# Comparing minibinder mutants against a bacterial toxin-antitoxin protein

The target is a bacterial cytotoxic translational repressor from a toxin-antitoxin stability system, or possibly one domain of it: MAAAPSRIRLDLNSPEFQDVFLTLQGDELRQAVTGLRRLRELDWNSLYRHTGFRWEAIEHLRAPNGARVYSLRLSQRIRAVAFREGDFLRLVSLHPDHDSAYEP

The starting minibinder has 92 residues: GKEEARKYLEELFELLEEELSEEIAEEVLNMSPDDLKGYSIDLLLDFFGRKFEEIEEFGEDGPDVISVEELEEHFKKAMELIAKIRKYLQSQ

The predicted pose of the binder on its target:
């Protein structure tokens, strides 16, 4: 039997993430908060298969601990860059223009 | 110390409109720093969710409806309080 998946726990302490998050206004902030709250409702296997969040590796980036870094979609326009560490989904950055999520 | 961290936790719960019992305070002040991150972020996002539901229901001009600017201020203050509590937990 596979181990029961743990609920995703968020880490929003990255200064880069917070700087952008605190600039969001109106519907953007609402959409980002809604997306983040939905992430907390998933287990990891559900996130990996989620067609809406589109969990995808960014091959040229690595987290400080050497882990792979992934993009995910919080809304139609808003992307986040994150990595997994244990049961934590650690948010690295937030990109209201999704093309910027893939820059080094 | 622990008494100072308890005061920051009380401030955090008041800021996020959460009720703080002795049982919850004991549990939080004995968490690992990472467990505190997860717990406090859950509280913060739940606070934001409730506030956005109020805006949807009553409009931005409704009584007691928080503005987006106030939400941003609450976020900054909450993160400062969380960092102070986490510093105490890291020192244990």
């Amino acid at each position: 039997m596979a181990a029961a998946p743990s609920r995703i726990r968020l880490d929003l302490n990255s200064p880069e993430f917070q700087d952008v998050f605190l600039t969001l206004q109106g519907d953007e902030l609402r959409q980002a908060v809604t997306g983040l709250r939905r992430l907390r409702e998933l287990d990891w296997n559900s996130l990996y298969r989620h067609t809406g969040f589109r969990w995808e590796a960014i091959e040229h980036l690595r987290a400080p601990n050497g882990a792979r870094v992934y993009s995910l979609r919080l809304s139609q326009r808003i992307r986040a860059v994150a990595f997994r560490e244990g049961d934590f989904l650690r948010l690295v950055s937030l990109h209201p223009d999704h093309d910027s999520a893939y820059e080094p | 110390g622990k008494e100072e961290a308890r005061k920051y936790l009380e401030e955090l719960f008041e800021l996020l409109e959460e009720e703080l019992s002795e049982e919850i305070a004991e549990e939080v002040l004995n968490m690992s720093p990472d467990d505190l991150k997860g717990y406090s972020i859950d509280l913060l996002l739940d606070f934001f969710g409730r506030k956005f539901e109020e805006i949807e229901e009553f409009g931005e001009d409704g009584p007691d409806v928080i503005s987006v600017e106030e939400l941003e201020e609450h976020f900054k203050k909450a993160m400062e309080l969380i960092a102070k509590i986490r510093k105490y937990l890291q020192s244990q």

The site combines a helical face of the target with neighbouring strands and loops. The helices offer hydrophobic F21, L22, L29, V33 and L36 alongside positively charged R30, R37 and R40. The strands contribute R9, L10, D11, F88 and R90, and a loop adds L12. The binder meets this surface with its third and fourth helices.

Every structure and binding outcome here is a model's prediction, and none has been measured. Each mutant is made from and compared with the incumbent, the best design so far.

## 1. E56D

E56D is less likely to bind, by the model. In helix 3 of the binder, E56 forms a salt bridge with target R30. Aspartate keeps the charge but is one methylene shorter, so it may struggle to reach. The mutant cannot be placed reliably on the target, which leaves its contacts unknown.

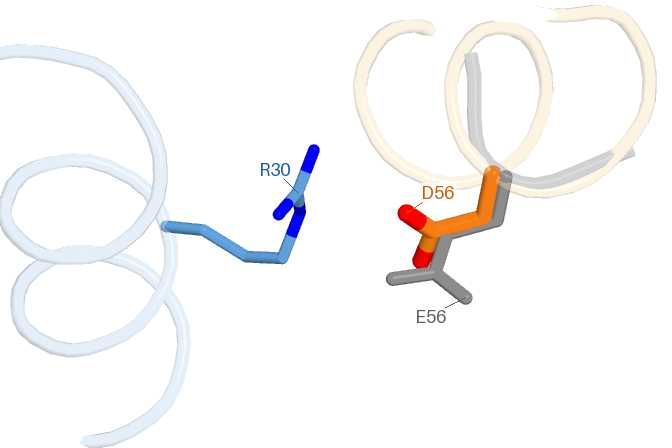
E56D laid onto the earlier pose near target R30, with the old side chain gray, the new one orange and the target blue. The close-ups each come from a single predicted structure, whose polar contacts are dashed; some don't hold up in repeat predictions, and the text doesn't count them.

## 2. G38E

The model gives G38E a lower chance of binding. Binder G38, in helix 3, only grazes target R9, L10 and F88. A glutamate near an arginine looks attractive, but no dependable bound arrangement emerges. There may be too little room against these strands for a long side chain.

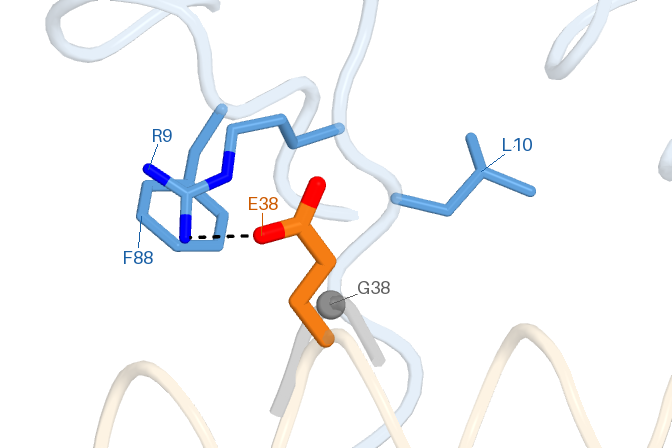
G38E beside target R9, L10 and F88.

## 3. D34H

With D34H, predicted binding becomes less likely. The helix 3 aspartate pairs with target R90, whereas the mutant's placement is uncertain. Histidine is bulkier and mostly uncharged at neutral pH, so it is probably a poorer partner for that arginine.

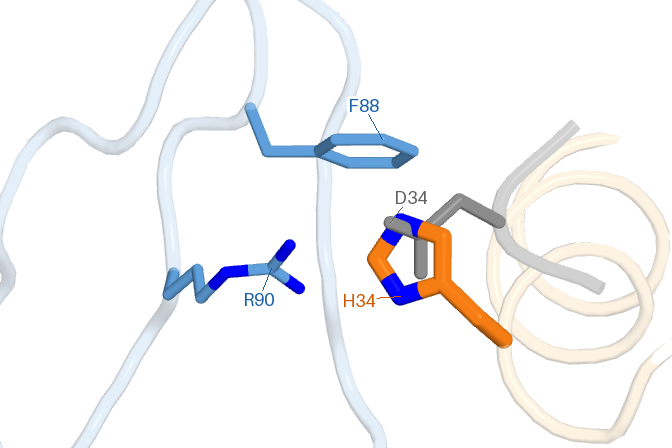
D34H with target F88 and R90.

## 4. E56Y

E56Y also lowers the modelled likelihood of binding, and the starting design remains the incumbent. Tyrosine has length but lacks the negative charge that E56 presents to target R30, and it yields no convincing complex. Taken with E56D, this suggests that the position needs both charge and reach.

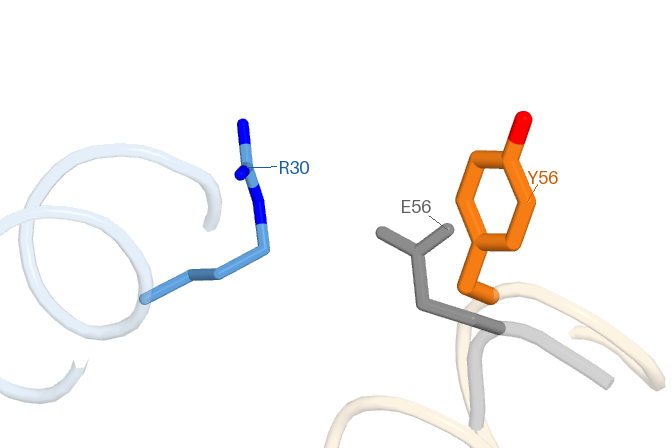
E56Y next to target R30.

## 5. G38A

G38A is more likely to bind, by the model, and becomes the incumbent. Where glycine hardly meets the target, alanine's methyl group rests against R9 and F88. Elsewhere, binder F48 loses contact with target L29. Alanine plausibly fills a small gap that cannot take glutamate, and its greater helix propensity may also steady helix 3.

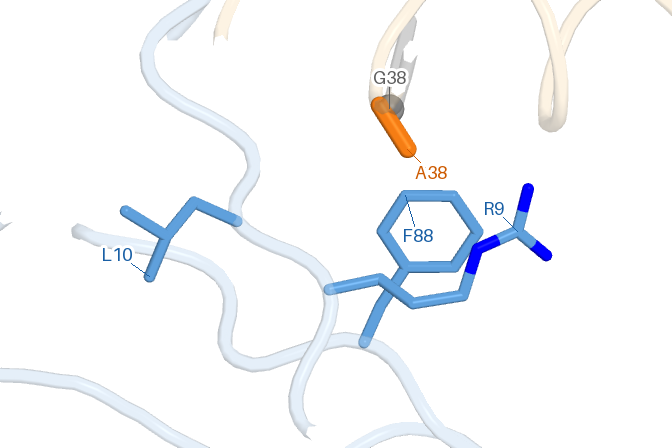
G38A facing target R9, L10 and F88.

## 6. D35E

D35E leaves the design far less likely to bind in the prediction. Binder D35, in helix 3, makes a salt bridge with target R9, and with glutamate the model cannot settle on a docking. Since the charge is unchanged, the likely issue is geometry: an extra methylene may push the carboxylate out of position.

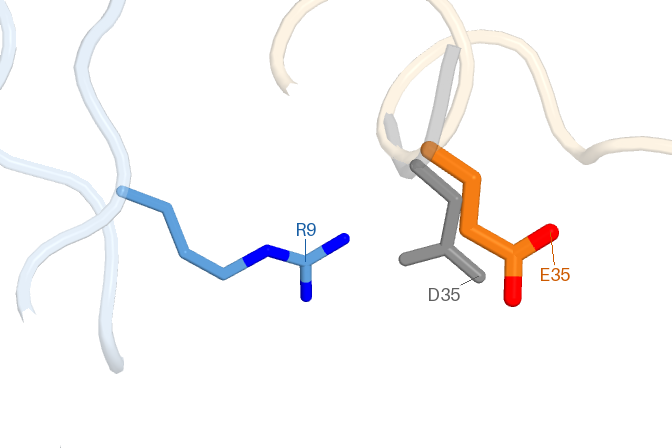
D35E alongside target R9.

## 7. F52I

By the model, F52I is far more likely to bind, so it joins G38A in the incumbent. At this helix 3 position, phenylalanine and isoleucine both lie against target L29, R30 and V33. The differences appear elsewhere, as binder K37 gains contact with target F88, binder L45 with target L12, and binder E72 with target L22. The smaller side chain may let the binder seat more closely in this background, though its own contacts do not explain the gain.

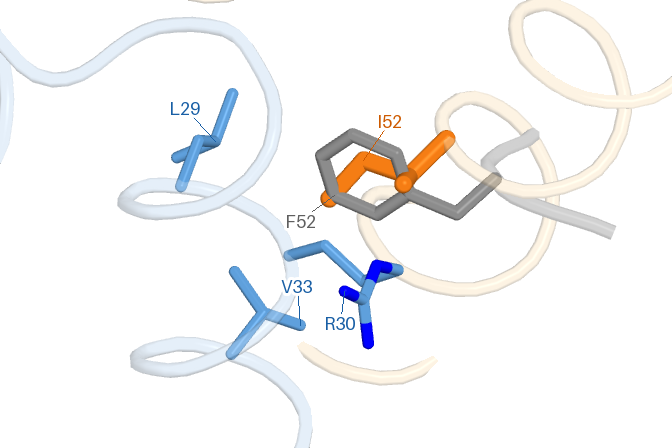
F52I among target L29, R30 and V33.

## 8. A38M

A38M makes binding much less likely, according to the model. The incumbent's alanine touches target R9, while the methionine mutant has no trustworthy placement. Both a charged and a nonpolar long side chain have now fared badly here, which points to limited space.

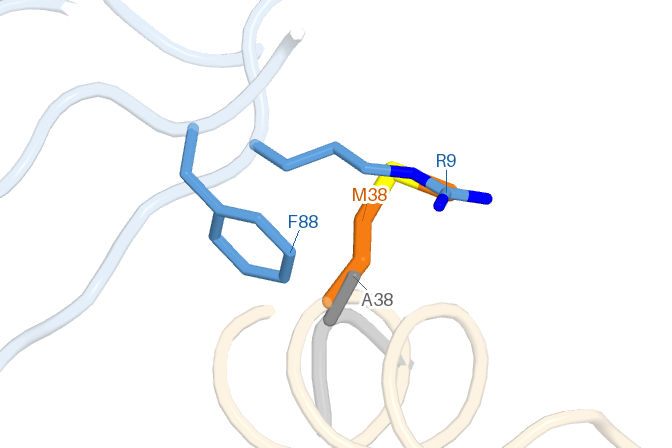
A38M laid onto the earlier pose, with target R9 and F88.

## 9. D46W

The predicted chance of binding falls sharply with D46W. From helix 3, D46 forms salt bridges with target R37 and R40. Tryptophan can stack on arginine, but the model finds no reliable complex in which it does. Losing the acid and adding a large ring could both contribute.

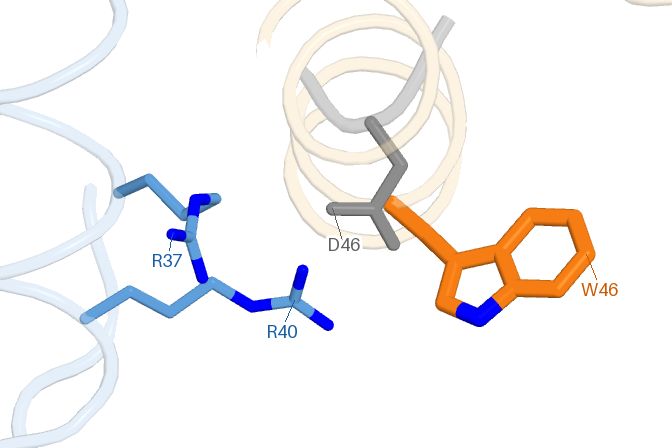
D46W near target R37 and R40.

## 10. D42Y

D42Y is far less likely to bind, by the model. Binder D42, in helix 3, lies against target R40 and holds it through a salt bridge and a backbone hydrogen bond. Tyrosine instead contacts target L12 and hydrogen-bonds to its backbone, and the whole binder shifts.

Binder K37 leaves target D11 for Q18, L22 and a salt bridge with D19. Meanwhile binder D35 loses target R9, and binder D34 loses target F88. The new contacts apparently fail to make up for the original arrangement.

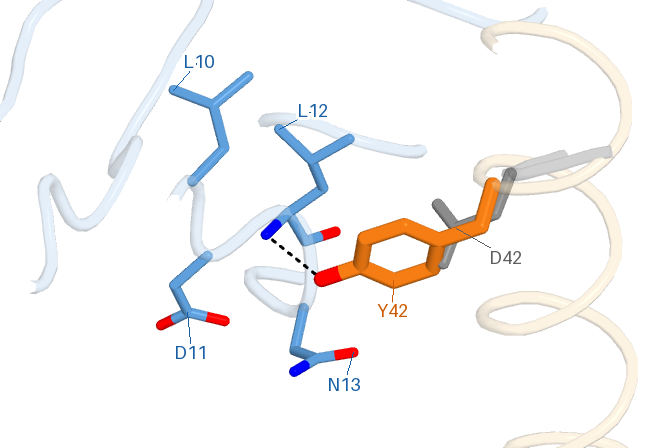
D42Y with the old binder laid onto the new pose, showing target L10, D11, L12 and N13.

## 11. L45V

For L45V, the model puts binding at a much lower likelihood. Binder L45, in helix 3, nestles against target L12, L36 and R37, and the valine mutant cannot be docked with confidence. Valine is shorter and less comfortable in a helix, so it may leave this largely hydrophobic patch underfilled.

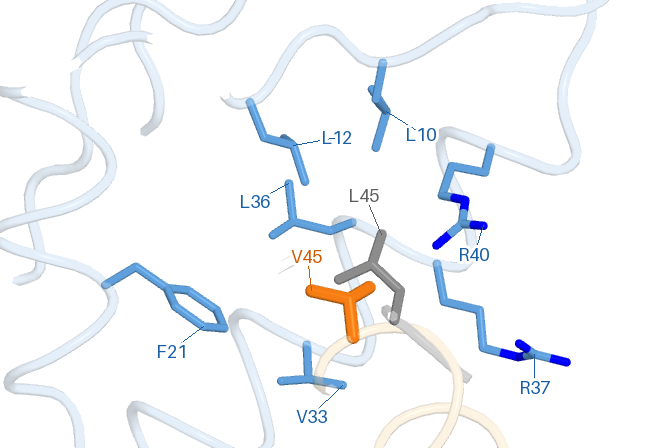
L45V amid target L10, L12, F21, V33, L36, R37 and R40.

## 12. L45W

L45W is likewise predicted to be far less likely to bind. Tryptophan keeps target L12 and L36, loses R37, and reaches L10 and R40. The binder moves much as it does with D42Y: its K37 trades target D11 for Q18, D19 and L22, while its D34 and D35 lose target F88 and R9, respectively. With valine seemingly too small and tryptophan too large, leucine looks well sized.

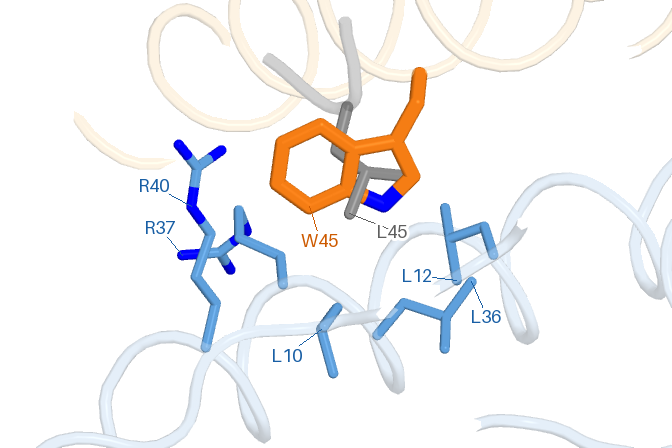
L45W with target L10, L12, L36, R37 and R40.

## 13. D42I

Binding is much less likely with D42I, in the model's estimate. Isoleucine cannot reproduce the aspartate's salt bridge with target R40, and the mutant's bound position is unresolved. Two differently shaped neutral residues both fare poorly at 42, suggesting that the charge matters.

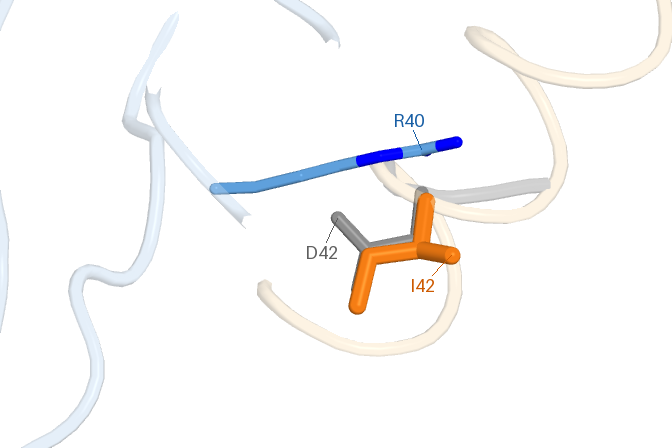
D42I laid onto the earlier pose beside target R40.

## 14. E72K

E72K raises the modelled likelihood of binding and is carried forward with G38A and F52I. In helix 4, E72 simply leans on target L22. Lysine keeps that contact and adds hydrogen bonds to the backbone of target L22 and L24. Its ammonium group can donate to backbone carbonyls, which a carboxylate cannot do. That probably outweighs the contacts lost between binder V68 and target Q25, and between binder F75 and target L12.

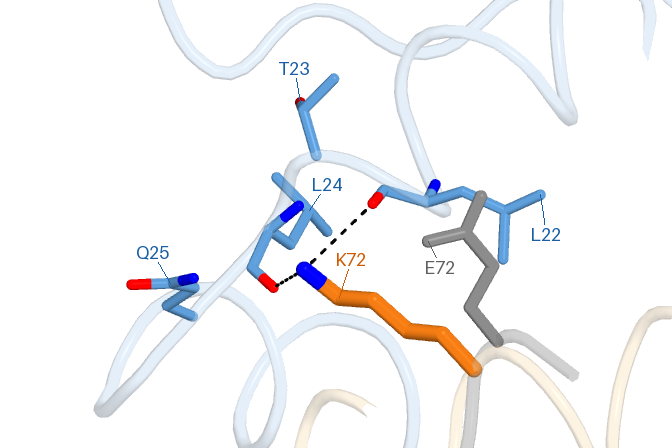
E72K by target L22, T23, L24 and Q25.

## 15. K37T

K37T is less likely to bind, by the model. Binder K37, in helix 3, sits near the like charge of target R90, but it also touches F88 and forms a salt bridge with D11. Threonine retains only a plain contact with D11.

Elsewhere, binder D34 gains a salt bridge with target R90 and binder L45 a backbone hydrogen bond with target R37, while binder I52 loses target L29. On balance, lysine's favourable interactions seem worth the nearby repulsion.

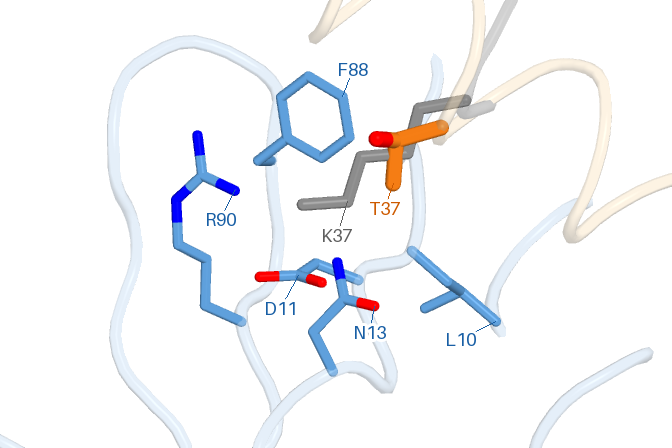
K37T with target L10, D11, N13, F88 and R90.

## 16. I52F

The reversion I52F is about as likely to bind, by the model, and the incumbent keeps isoleucine. Phenylalanine holds on to target L29 and R30 but loses V33, while binder V68 picks up target G26 and binder K72 picks up target L29. Isoleucine's large earlier advantage therefore does not recur once K72 is present. The lysine may compensate, though the contacts do not establish how.

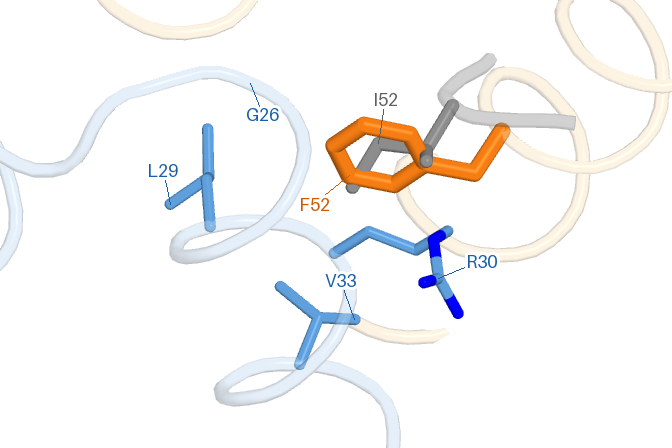
I52F near target G26, L29, R30 and V33.

## 17. F48M

F48M leaves the predicted chance of binding essentially unchanged, so F48 stays. Either side chain at this helix 3 position meets target F21 and V33, and the mutant adds a contact between binder M79 and target L12. Flexible methionine appears to cover the patch about as well as an aromatic ring.

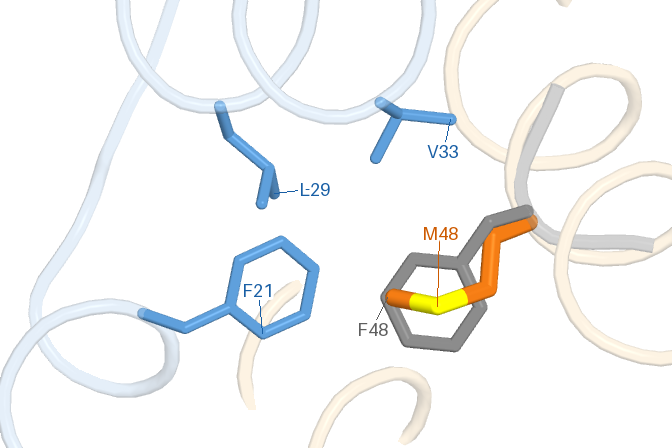
F48M beside target F21, L29 and V33.

## The final design and what this target wants

The best design in the series carries G38A, F52I and E72K. By the model, it is far more likely to bind than the start, and its interface is predicted with confidence.

Its sequence is: GKEEARKYLEELFELLEEELSEEIAEEVLNMSPDDLKAYSIDLLLDFFGRKIEEIEEFGEDGPDVISVEELKEHFKKAMELIAKIRKYLQSQ

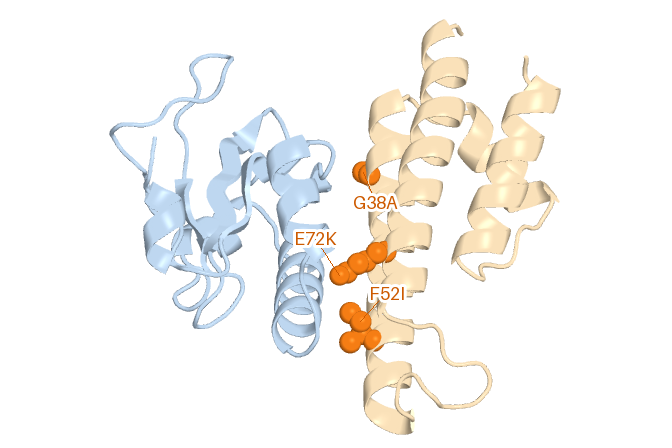
The final complex, with the target pale blue, the binder pale orange and the side chains that differ from the start as orange spheres.

The predictions favour acids along binder helix 3 facing the target's arginines: D35 for R9, D42 for R40, D46 for R37 and R40, and E56 for R30. Length appears to matter as well as charge, with aspartate preferred at 35 and glutamate at 56. Binder D34 is favoured over histidine, although in the final complex it contacts target F88 instead of pairing with R90.

Among these charges, the model prefers nonpolar side chains of suitable size. Binder position 38 takes alanine against target R9 and F88, and position 45 takes leucine against target L36 and R37. The positions around target V33 are more tolerant, accepting phenylalanine or methionine at 48 and, with K72 present, isoleucine or phenylalanine at 52. Binder I41, F75, K76 and M79 also line the interface, but no mutant tests them.

Lysine is favoured at binder position 37, opposite target D11, and at 72, where it reaches the backbone of target L22 and L24. An arginine-rich site can thus still reward a well-placed positive charge. The predictions argue against replacing the interface acids with neutral residues, assuming aspartate and glutamate are interchangeable, putting long side chains at 38, or moving to a much smaller or larger residue at 45.